User: The target is the muconolactone isomerase domain-containing protein from Leptolinea: MEIENYPVQWNDVDPALLKAEARRVFDLQQADRIRQIHFRQDTKSAVIEWECDTEEEVRNLLDTFPLVQAGLIHFEIIPLIPYSGFNRLFR
The starting binder is an antibody Fv, heavy chain (HC) then light chain (LC): VH: QVQLQQSGAELVKPGASVKISCKASGYTSTRDYMNWVKQRPGKGLEWIGQIDPGSGNTNYNGKFKGKATLTADKSSSTAYMQFSSLTSEDSAVYFCARWEKIRLLLRAYWGQGTTLTVSS VL: DIQMTQTTSSLSASLGDRVSISCRASQDVYKLLNWYQQKPDGTVKLLIHYASKLQSGVPSRFSGSGFGTDYSLTITNLEQEDIATYFCQQYFDPPYTFGAGTKLEIK

Predicted starting complex, target first:
């Protein structure tokens, strides 16, 4: 989940940097590393579902994001486990 | 102000292992990677990889995977790069380098370099 | 891997001259490009980041420009202290590769 490091004036950010960010995301999605990406409706923060083996791998890929490298944002990583609720149907 | 102090020059034989240190002082960020760079005489610079000193998280240039191992000791603010199975191709100057990134500003700090000589 | 090409390996100029050092990337690096100076004693420092942003403490006679695949470092009013080797580096996609360097000499 994306977090701004400071109140960012996004209209003042060089469009080339935003394009670089979009290209980074596009390449990772094409490589099947990003399963889905959305913005939260309330905060407009990016939420990314990853297809990776470890939290370390996700952190490494996130640290290649141009907006992370520029010090504007960072990400909180939320580890997930498989949905187990269907087991309730087969008692 | 961040300062990076590297360990001294090493003279070693082929097949040996060596461990180079990089001690940081005066830095203020825990999210910045320590980078390692190779420079052979008359050659350009090669990025070896990086380590997050806080988590131990590493990312390697595939060319150096299996040759170099990056570690860090958070309590001493020291990063390490270890080589194994040294050959003459590993003779080079090795730098550690750290970036500080704040609000579209970047400051970079480089160690003084560590000369490694692999001689038969 | 993204290749960074500095076609000029060595450059001679006179004090007070203006020089430009070129760097070409094998693909768009979106201005995520640094310029470094390595003095003859081996010390390295960052001059410019994000293609054109001058580091604090670097003289204003240094400037960077470019976009896409083509970038340049320009030095005006050359001084004796500018004798060094200059490297570009992309930081868009790891491995974060460097150019081979351009050695600047004052004749």
């Amino acid at each position: 989940m994306e977090i701004e490091n400071y109140p960012v004036q996004w209209n003042d950010v060089d469009p080339a940097l935003l394009k670089a960010e979009a290209r980074r995301v596009f390449d990772l999605q094409q490589a099947d590393r990003i399963r889905q990406i959305h913005f939260r409706q309330d905060t407009k923060s990016a939420v990314i579902e990853w297809e990776c083996d470890t939290e370390e791998e996700v952190r490494n890929l996130l640290d290649t994001f141009p907006l992370v490298q520029a010090g504007l944002i960072h990400f909180e990583i939320i580890p997930l486990i498989p949905y187990s609720g269907f087991n309730r149907l087969f008692r | 102000q961040v300062q990076l102090q590297q360990s001294g020059a090493e003279l070693v034989k082929p097949g040996a292992s060596v461990k180079i240190s990089c001690k940081a002082s005066g830095y203020t960020s825990t999210r910045d990677y320590m980078n390692w760079v190779k420079q052979r005489p008359g050659k350009g610079l090669e990025w070896i990889g990086q380590i997050d000193p806080g988590s131990g998280n590493t990312n390697y240039n595939g060319k150096f995977k299996g040759k170099a191992t990056l570690t860090a000791d958070k309590s001493s603010s020291t990063a390490y790069m270890q080589f194994s199975s040294l050959t003459s191709e590993d003779s080079a100057v090795y730098f550690c380098a750290r970036w500080e990134k704040i609000r579209l500003l970047l400051r970079a700090y480089w160690g003084q370099g560590t000369t490694l000589t692999v001689s038969s | 891997d993204i290749q960074m090409t500095q076609t000029t390996s060595s450059l001679s100029a006179s004090l007070g001259d203006r020089v430009s050092i070129s760097c070409r990337a094998s693909q768009d690096v979106y201005k995520l490009l640094n310029w470094y100076q390595q003095k003859p004693d081996g010390t390295v420092k960052l001059l410019i980041h994000y293609a054109s942003k001058l580091q604090s403490g670097v003289p204003s006679r240094f400037s960077g420009s470019g976009f896409g695949t083509d970038y340049s470092l320009t030095i005006t009013n050359l001084e004796q202290e500018d004798i060094a080797t200059y490297f570009c580096q992309q930081y868009f996609d790891p491995p974060y590769t460097f150019g081979a360097g351009t050695k600047l000499e004052i004749k």
Where does the binder sit?

Model: Across two helical stretches of the target, roughly Ala16 to Asp27 and Glu56 to Ala70, plus loop residues such as Tyr6, Asp14 and Leu72 and the strand residue His74. The surface mixes acids (Asp14, Glu56, Asp63), bases (Arg23, Arg24, Arg59) and greasy patches. Every pose and every verdict on binding here comes from structure prediction; none of it is measured. Numbering runs sequentially along each chain.

User: Round one combines HC Leu105Lys with LC Phe92Trp/Asp93Asn. What consequence does this have for binding?

Model: Binding is predicted to become stronger, so this set becomes the incumbent. LC Phe92 lies against the target's Ala20 and Arg23; Trp92 keeps both, reaches Arg24 and Pro66, and adds a backbone hydrogen bond to Arg24. LC Asp93 has a salt bridge with Arg24, which Asn93 replaces with a hydrogen bond. HC residue 105 has no steady target contact either way. The larger aromatic surface of Trp probably helps, though the three substitutions are not separated.

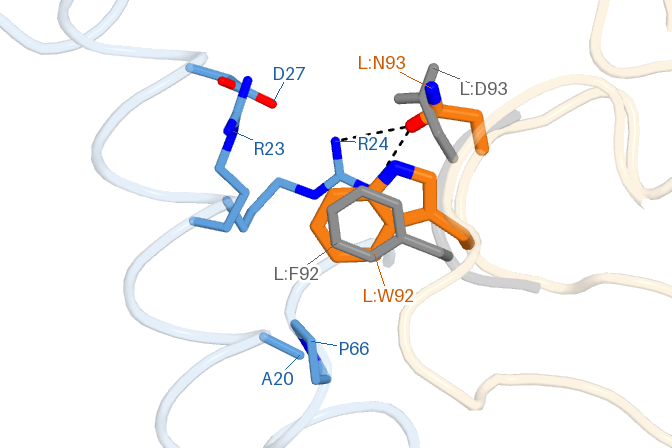
LC Phe92Trp and Asp93Asn, with the old side chains in gray, the new ones in orange and target residues Ala20, Arg23, Arg24, Asp27 and Pro66 in blue. Here and below, any dashes link polar atoms that lie close in one sampled model; the text goes by what most predictions agree on, which may be fewer bonds.

User: Next, HC Ser55Tyr/Ile102His/Arg103Leu. Beneficial, detrimental or neutral?

Model: Beneficial, by prediction, and the set is carried forward. HC Ser55 and Ile102 have no steady contact with the target, whereas Tyr55 rests on Arg59 and His102 on Tyr6. HC Arg103 already touches Tyr6, and Leu103 still does. The likely gain is side-chain contact where there was none, but the credit belongs to the set.

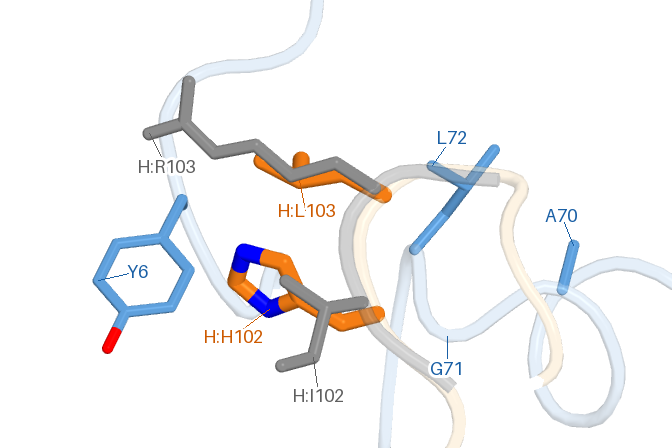
HC Arg103Leu and Ile102His beside target residues Tyr6, Ala70, Gly71 and Leu72.

User: Tighter or looser binding after HC Tyr33Asp/Thr58Gln/Leu103Glu/Leu104Phe?

Model: Much looser, according to the prediction; the incumbent stays. It has HC Tyr33 hydrogen-bonded to the target's Asp63, Thr58 making backbone hydrogen bonds to Glu56 and Asn60, Leu103 against Tyr6, and Leu104 touching Leu72 while pairing backbone to backbone with Ala70. The variant cannot be placed reliably, so it offers no new contacts to read. One plausible factor is that Asp33 would set a negative charge near Asp63.

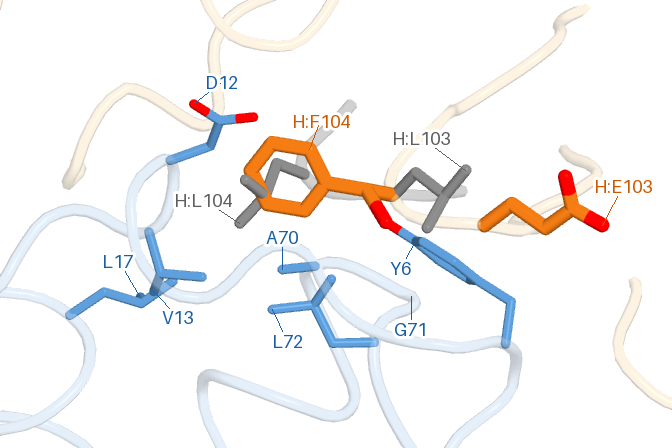
HC Leu104Phe and Leu103Glu near target residues Tyr6, Asp12, Val13, Leu17, Ala70, Gly71 and Leu72.

User: How does LC Tyr30Glu/Tyr50Ile/Tyr91Gln affect complex formation?

Model: Complex formation is predicted to be disfavoured, and the incumbent holds. LC Glu30 actually gains salt bridges with the target's Lys19 and Arg23 while still touching Ala20 and Arg23. LC Tyr50, however, hydrogen-bonds to Asp14 and to the backbone of Leu17; Ile50 keeps only contact with Leu17, having no polar group to offer. Gln91 preserves Tyr91's contact and backbone hydrogen bond with Gln69. The new charge pairs evidently do not rescue the set.

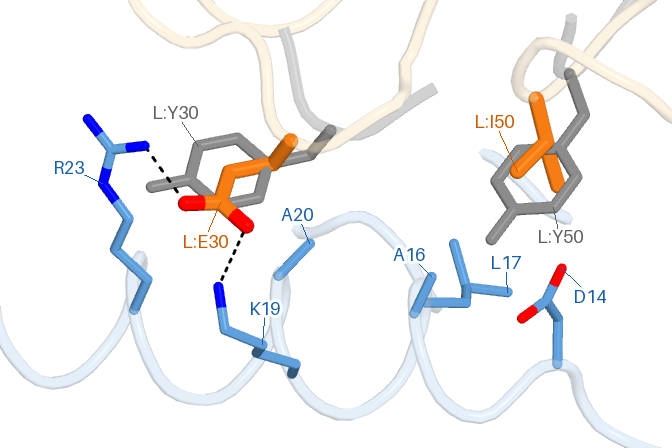
LC Tyr30Glu and Tyr50Ile with target residues Asp14, Ala16, Leu17, Lys19, Ala20 and Arg23.

User: Now HC Thr30Ile/Arg31Asn/Asp52Asn/Leu104Gly. What does it do to binding?

Model: Binding is predicted to become stronger, and this is the new incumbent. HC Thr30 has no steady contact, but Ile30 rests on the target's His74. Residue 31 is marginal before and after. Asp52 sits close to Asp63, and Asn52 removes that pairing of like charges, which may contribute. Gly104 gives up Leu104's contact with Leu72 yet keeps the backbone pairing with Ala70, and HC Lys105 now pairs there too.

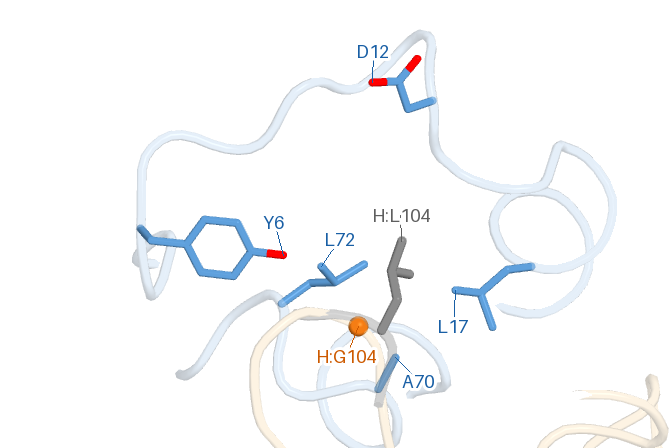
HC Leu104Gly beside target residues Tyr6, Asp12, Leu17, Ala70 and Leu72.

User: Which label fits HC Thr58Ser/Lys101Gln with LC Tyr91Phe?

Model: Detrimental, and strongly so by prediction; the incumbent stays. HC Ser58 and LC Phe91 retain the listed contacts of the residues they replace. HC Lys101 hydrogen-bonds to the target's Gln69, while Gln101 shifts to the backbone of Ala70 and touches Gly71. Elsewhere, HC Ile30 loses His74, Asn59 loses Asn60 and Gly104 loses its pairing with Ala70. These losses fit a weaker interface, but they don't show which substitution causes them.

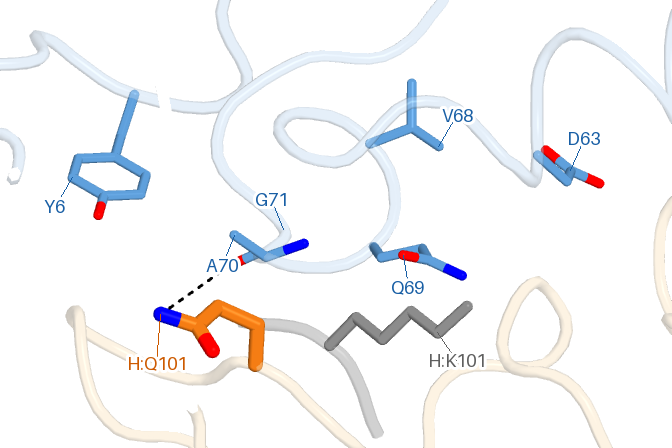
HC Lys101Gln near target residues Tyr6, Asp63, Val68, Gln69, Ala70 and Gly71.

User: Tighter or looser after HC Ile30Ser/Tyr55Phe/Leu103Phe?

Model: Looser, on prediction, so the incumbent remains. HC Phe55 still lies on the target's Arg59 and Phe103 still meets Tyr6. The visible loss is at residue 30, where Ser no longer touches His74. Ser is smaller and more polar than Ile, which probably costs some contact there, though the other two substitutions are not cleared.

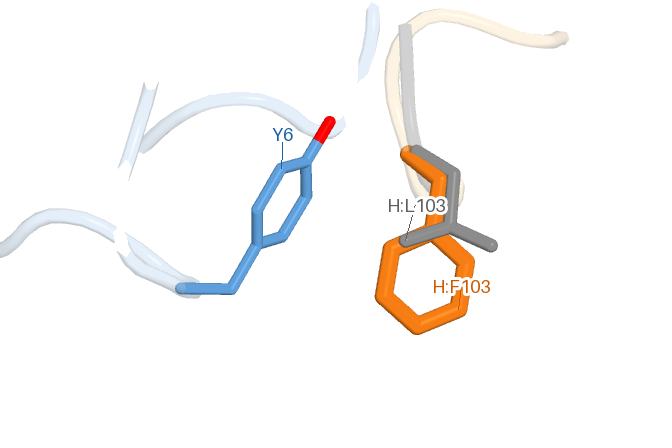
HC Leu103Phe beside target residue Tyr6.

User: And complex formation with HC Tyr55Asn/Gly56Arg/Asn57Gly plus LC Tyr91Gly?

Model: It is predicted to be strongly disfavoured; the incumbent is kept. There, HC Tyr55 covers the target's Arg59, Gly56 grazes Glu56, and Asn57 touches Glu56 and Arg59 while hydrogen-bonding to Asn60 and Asp63. LC Tyr91 contacts Gln69 and adds a backbone hydrogen bond. The variant has no trustworthy pose. Gly57 has no side chain to replace Asn57's interactions, a likely part of the problem.

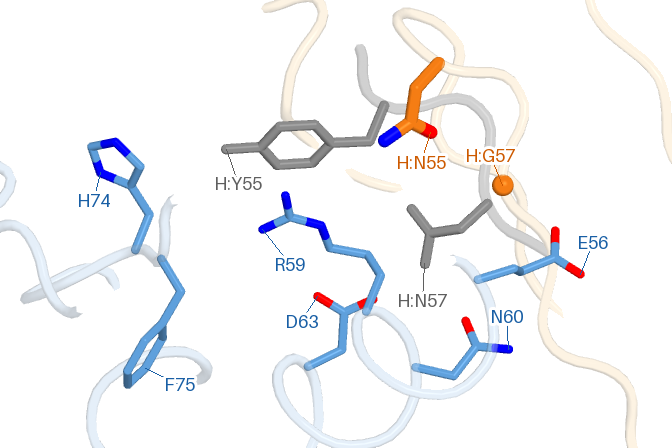
HC Asn57Gly and Tyr55Asn, laid onto the earlier design's pose, with target residues Glu56, Arg59, Asn60, Asp63, His74 and Phe75.

User: What consequence do HC Lys101Arg and LC Lys31Arg/Tyr96Phe have?

Model: Weaker binding, by prediction, and no change of incumbent. HC Arg101 keeps Lys101's contact and hydrogen bond with the target's Gln69 and adds one to its backbone. On the LC, Lys31 forms a salt bridge with Asp14 that Arg31 fails to hold, despite its like charge. LC Tyr96 hydrogen-bonds to Gln69; Phe96 lacks the hydroxyl and makes no steady contact. The LC losses may outweigh the HC gain.

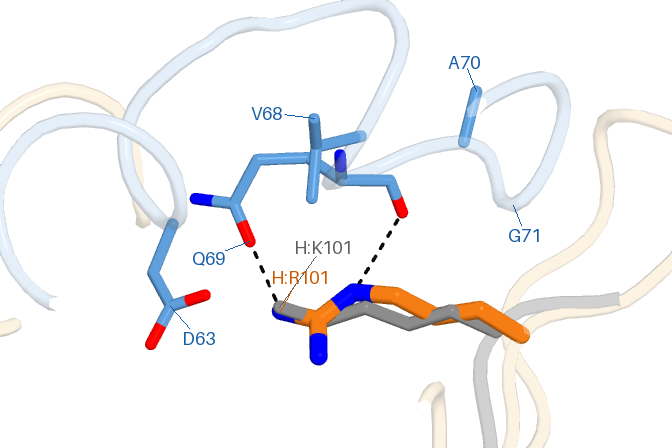
HC Lys101Arg with target residues Asp63, Val68, Gln69, Ala70 and Gly71.

User: Label HC Tyr55Lys/Asn57Asp/Thr58Ser with LC Leu32Arg.

Model: Detrimental, with a large predicted drop; the incumbent stands. It uses HC Tyr55 against the target's Arg59, Asn57 among Glu56, Arg59, Asn60 and Asp63, Thr58's backbone hydrogen bonds to Glu56 and Asn60, and LC Leu32 against Pro66. No dependable pose emerges for the variant. Asp57 would bring negative charge towards Glu56 and Asp63, a plausible but unisolated cause.

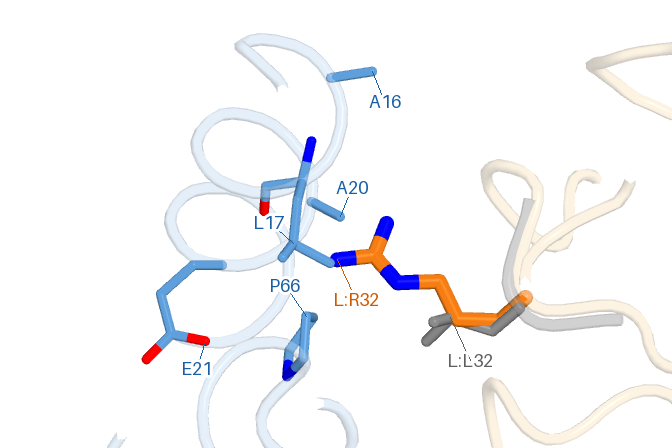
LC Leu32Arg, laid onto the earlier design's pose, near target residues Ala16, Leu17, Ala20, Glu21 and Pro66.

User: HC Ile30Asn/Lys105Val with LC Tyr50Met: tighter or looser?

Model: Looser, the prediction says, and the incumbent stays. HC Asn30 loses the target's His74, and Val105 loses the backbone pairing with Ala70. LC Met50 still touches Leu17 but drops Tyr50's hydrogen bonds to Asp14 and the Leu17 backbone, as expected without a hydroxyl. HC Asn57 and Lys101 also lose hydrogen bonds, to Asp63 and Gln69, so the damage is spread out.

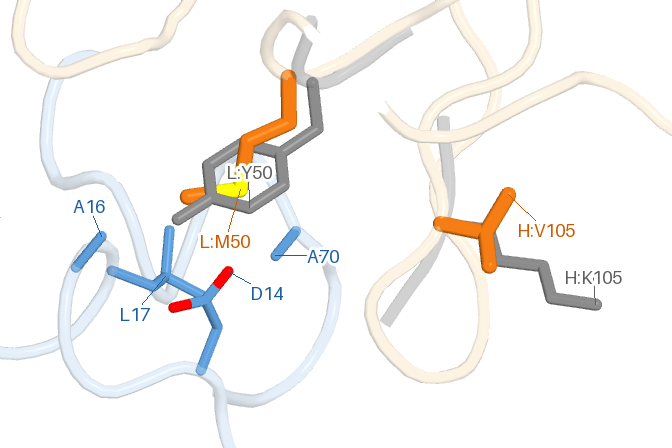
LC Tyr50Met and HC Lys105Val beside target residues Asp14, Ala16, Leu17 and Ala70.

User: Does HC Tyr33Leu/Tyr55Met/Asn59Tyr with LC Tyr91Phe favour the complex?

Model: No, complex formation is predicted to be disfavoured, and the incumbent is retained. HC Leu33 still touches the target's Asp63 but cannot hydrogen-bond to it as Tyr33 does. Met55, Tyr59 and LC Phe91 keep their predecessors' listed contacts. Asp14 swaps its salt bridge with LC Lys31 for one with LC Lys53, while HC Ile30 loses His74 and Lys101 its hydrogen bond to Gln69.

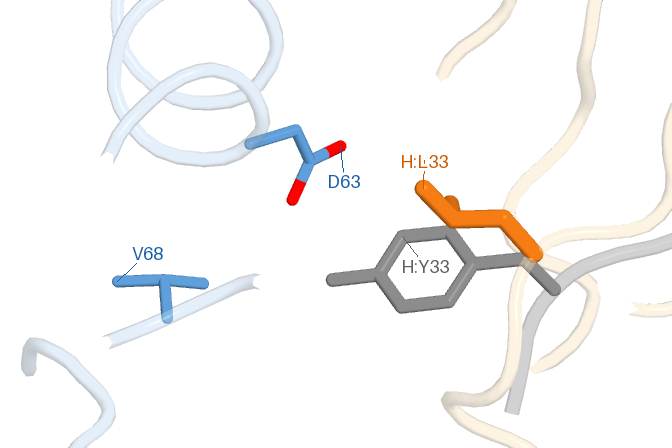
HC Tyr33Leu with target residues Asp63 and Val68.

User: What about binding after HC Ile30Ala/Tyr55Phe/Asn57Leu/Asn59Ile?

Model: It is predicted to become far weaker, leaving the incumbent in place. The contacts at stake are HC Ile30 with the target's His74, Tyr55 with Arg59, Asn57 with its four neighbours, and Asn59 with Asn60. The model settles on no credible pose. Leu57 cannot form Asn57's hydrogen bonds to Asn60 and Asp63, which may matter, but the set is not untangled.

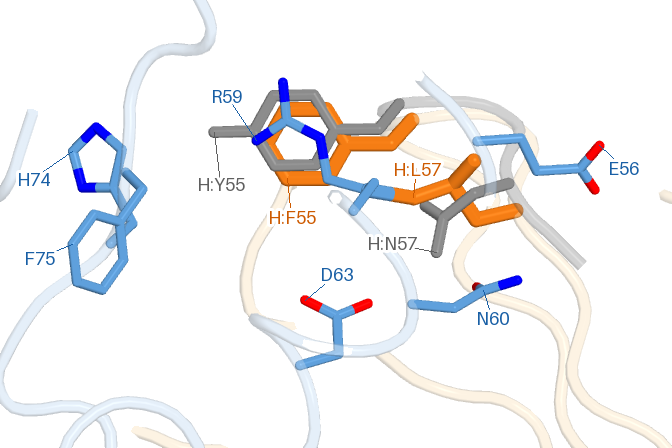
HC Asn57Leu and Tyr55Phe near target residues Glu56, Arg59, Asn60, Asp63, His74 and Phe75.

User: Beneficial, detrimental or neutral: HC Tyr33Leu with LC Leu32Phe/Tyr96Leu?

Model: Detrimental, by a wide predicted margin; the incumbent holds. LC Phe32 gains ground, touching the target's Leu17 and Gln69 as well as Pro66. But HC Leu33 merely grazes Asp63 without Tyr33's hydrogen bond, and LC Leu96 loses Tyr96's hydrogen bond to Gln69. Both replacements lack a hydroxyl, and added greasy contact does not appear to compensate. HC Lys105 also loses its pairing with Ala70, though Thr58 gains a hydrogen bond to Glu56.

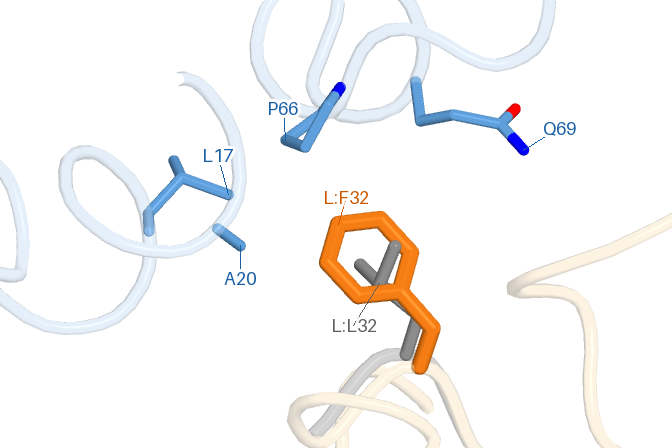
LC Leu32Phe beside target residues Leu17, Ala20, Pro66 and Gln69.

User: Tighter or looser after HC Thr58Tyr with LC Tyr50Phe/Tyr96Ile?

Model: Looser, again as a prediction, so the incumbent is unchanged. HC Tyr58 keeps the backbone hydrogen bond to the target's Asn60 but not the one to Glu56. LC Phe50 touches Asp14, Ala16 and Leu17, yet without a hydroxyl it loses Tyr50's hydrogen bonds. LC Ile96 likewise loses Gln69. HC Lys101 moves its hydrogen bond from Gln69 to the backbone of Val68.

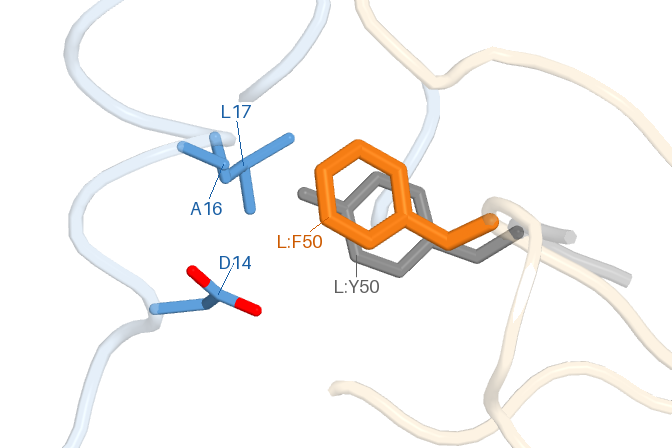
LC Tyr50Phe with target residues Asp14, Ala16 and Leu17.

User: Which design is best overall, then?

Model: The incumbent set by HC Thr30Ile/Arg31Asn/Asp52Asn/Leu104Gly, which also carries the substitutions of the first two rounds. It is predicted to bind far better than the start, with a confidently modelled interface: VH: QVQLQQSGAELVKPGASVKISCKASGYTSINDYMNWVKQRPGKGLEWIGQINPGYGNTNYNGKFKGKATLTADKSSSTAYMQFSSLTSEDSAVYFCARWEKHLGKLRAYWGQGTTLTVSS VL: DIQMTQTTSSLSASLGDRVSISCRASQDVYKLLNWYQQKPDGTVKLLIHYASKLQSGVPSRFSGSGFGTDYSLTITNLEQEDIATYFCQQYWNPPYTFGAGTKLEIK

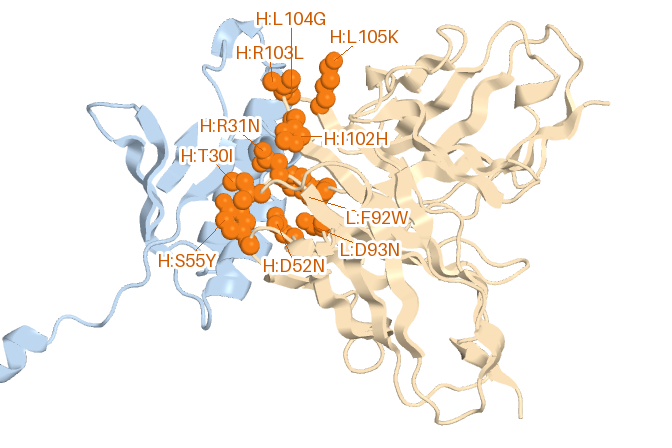
The whole final complex, target in pale blue and binder in pale orange, with the side chains that differ from the start as orange spheres.

User: What does this target want from a binder?

Model: The predictions favor hydroxyl-bearing aromatics at three places: HC Tyr33 for the target's Asp63, LC Tyr50 for Asp14 and the Leu17 backbone, and LC Tyr96 for Gln69. Every replacement tried there loses in its set, and wherever a pose can be read, the hydrogen bonds are gone.

HC Asn57 suits the polar patch of Glu56, Asn60 and Asp63; Gly, Asp and Leu all appear in sets without a reliable pose. HC residue 30 favors a bulky greasy side chain against His74, and residue 55 a broad one over Arg59. At HC residue 103, Leu meets Tyr6. LC Trp92 and Asn93 serve the Arg24 side, and LC Lys31 answers Asp14.

HC Thr58, Gly104 and Lys105 and LC Tyr91 work largely through their backbones, so kept contacts there don't prove a substitution harmless. HC Lys101 is best left alone, though neither Gln nor Arg is tested by itself.

Avoid adding acids near Asp63 and Glu56, and don't trade hydrogen bonds for greasy contact alone. Since the substitutions always come in sets, these are leanings for each position, not proofs.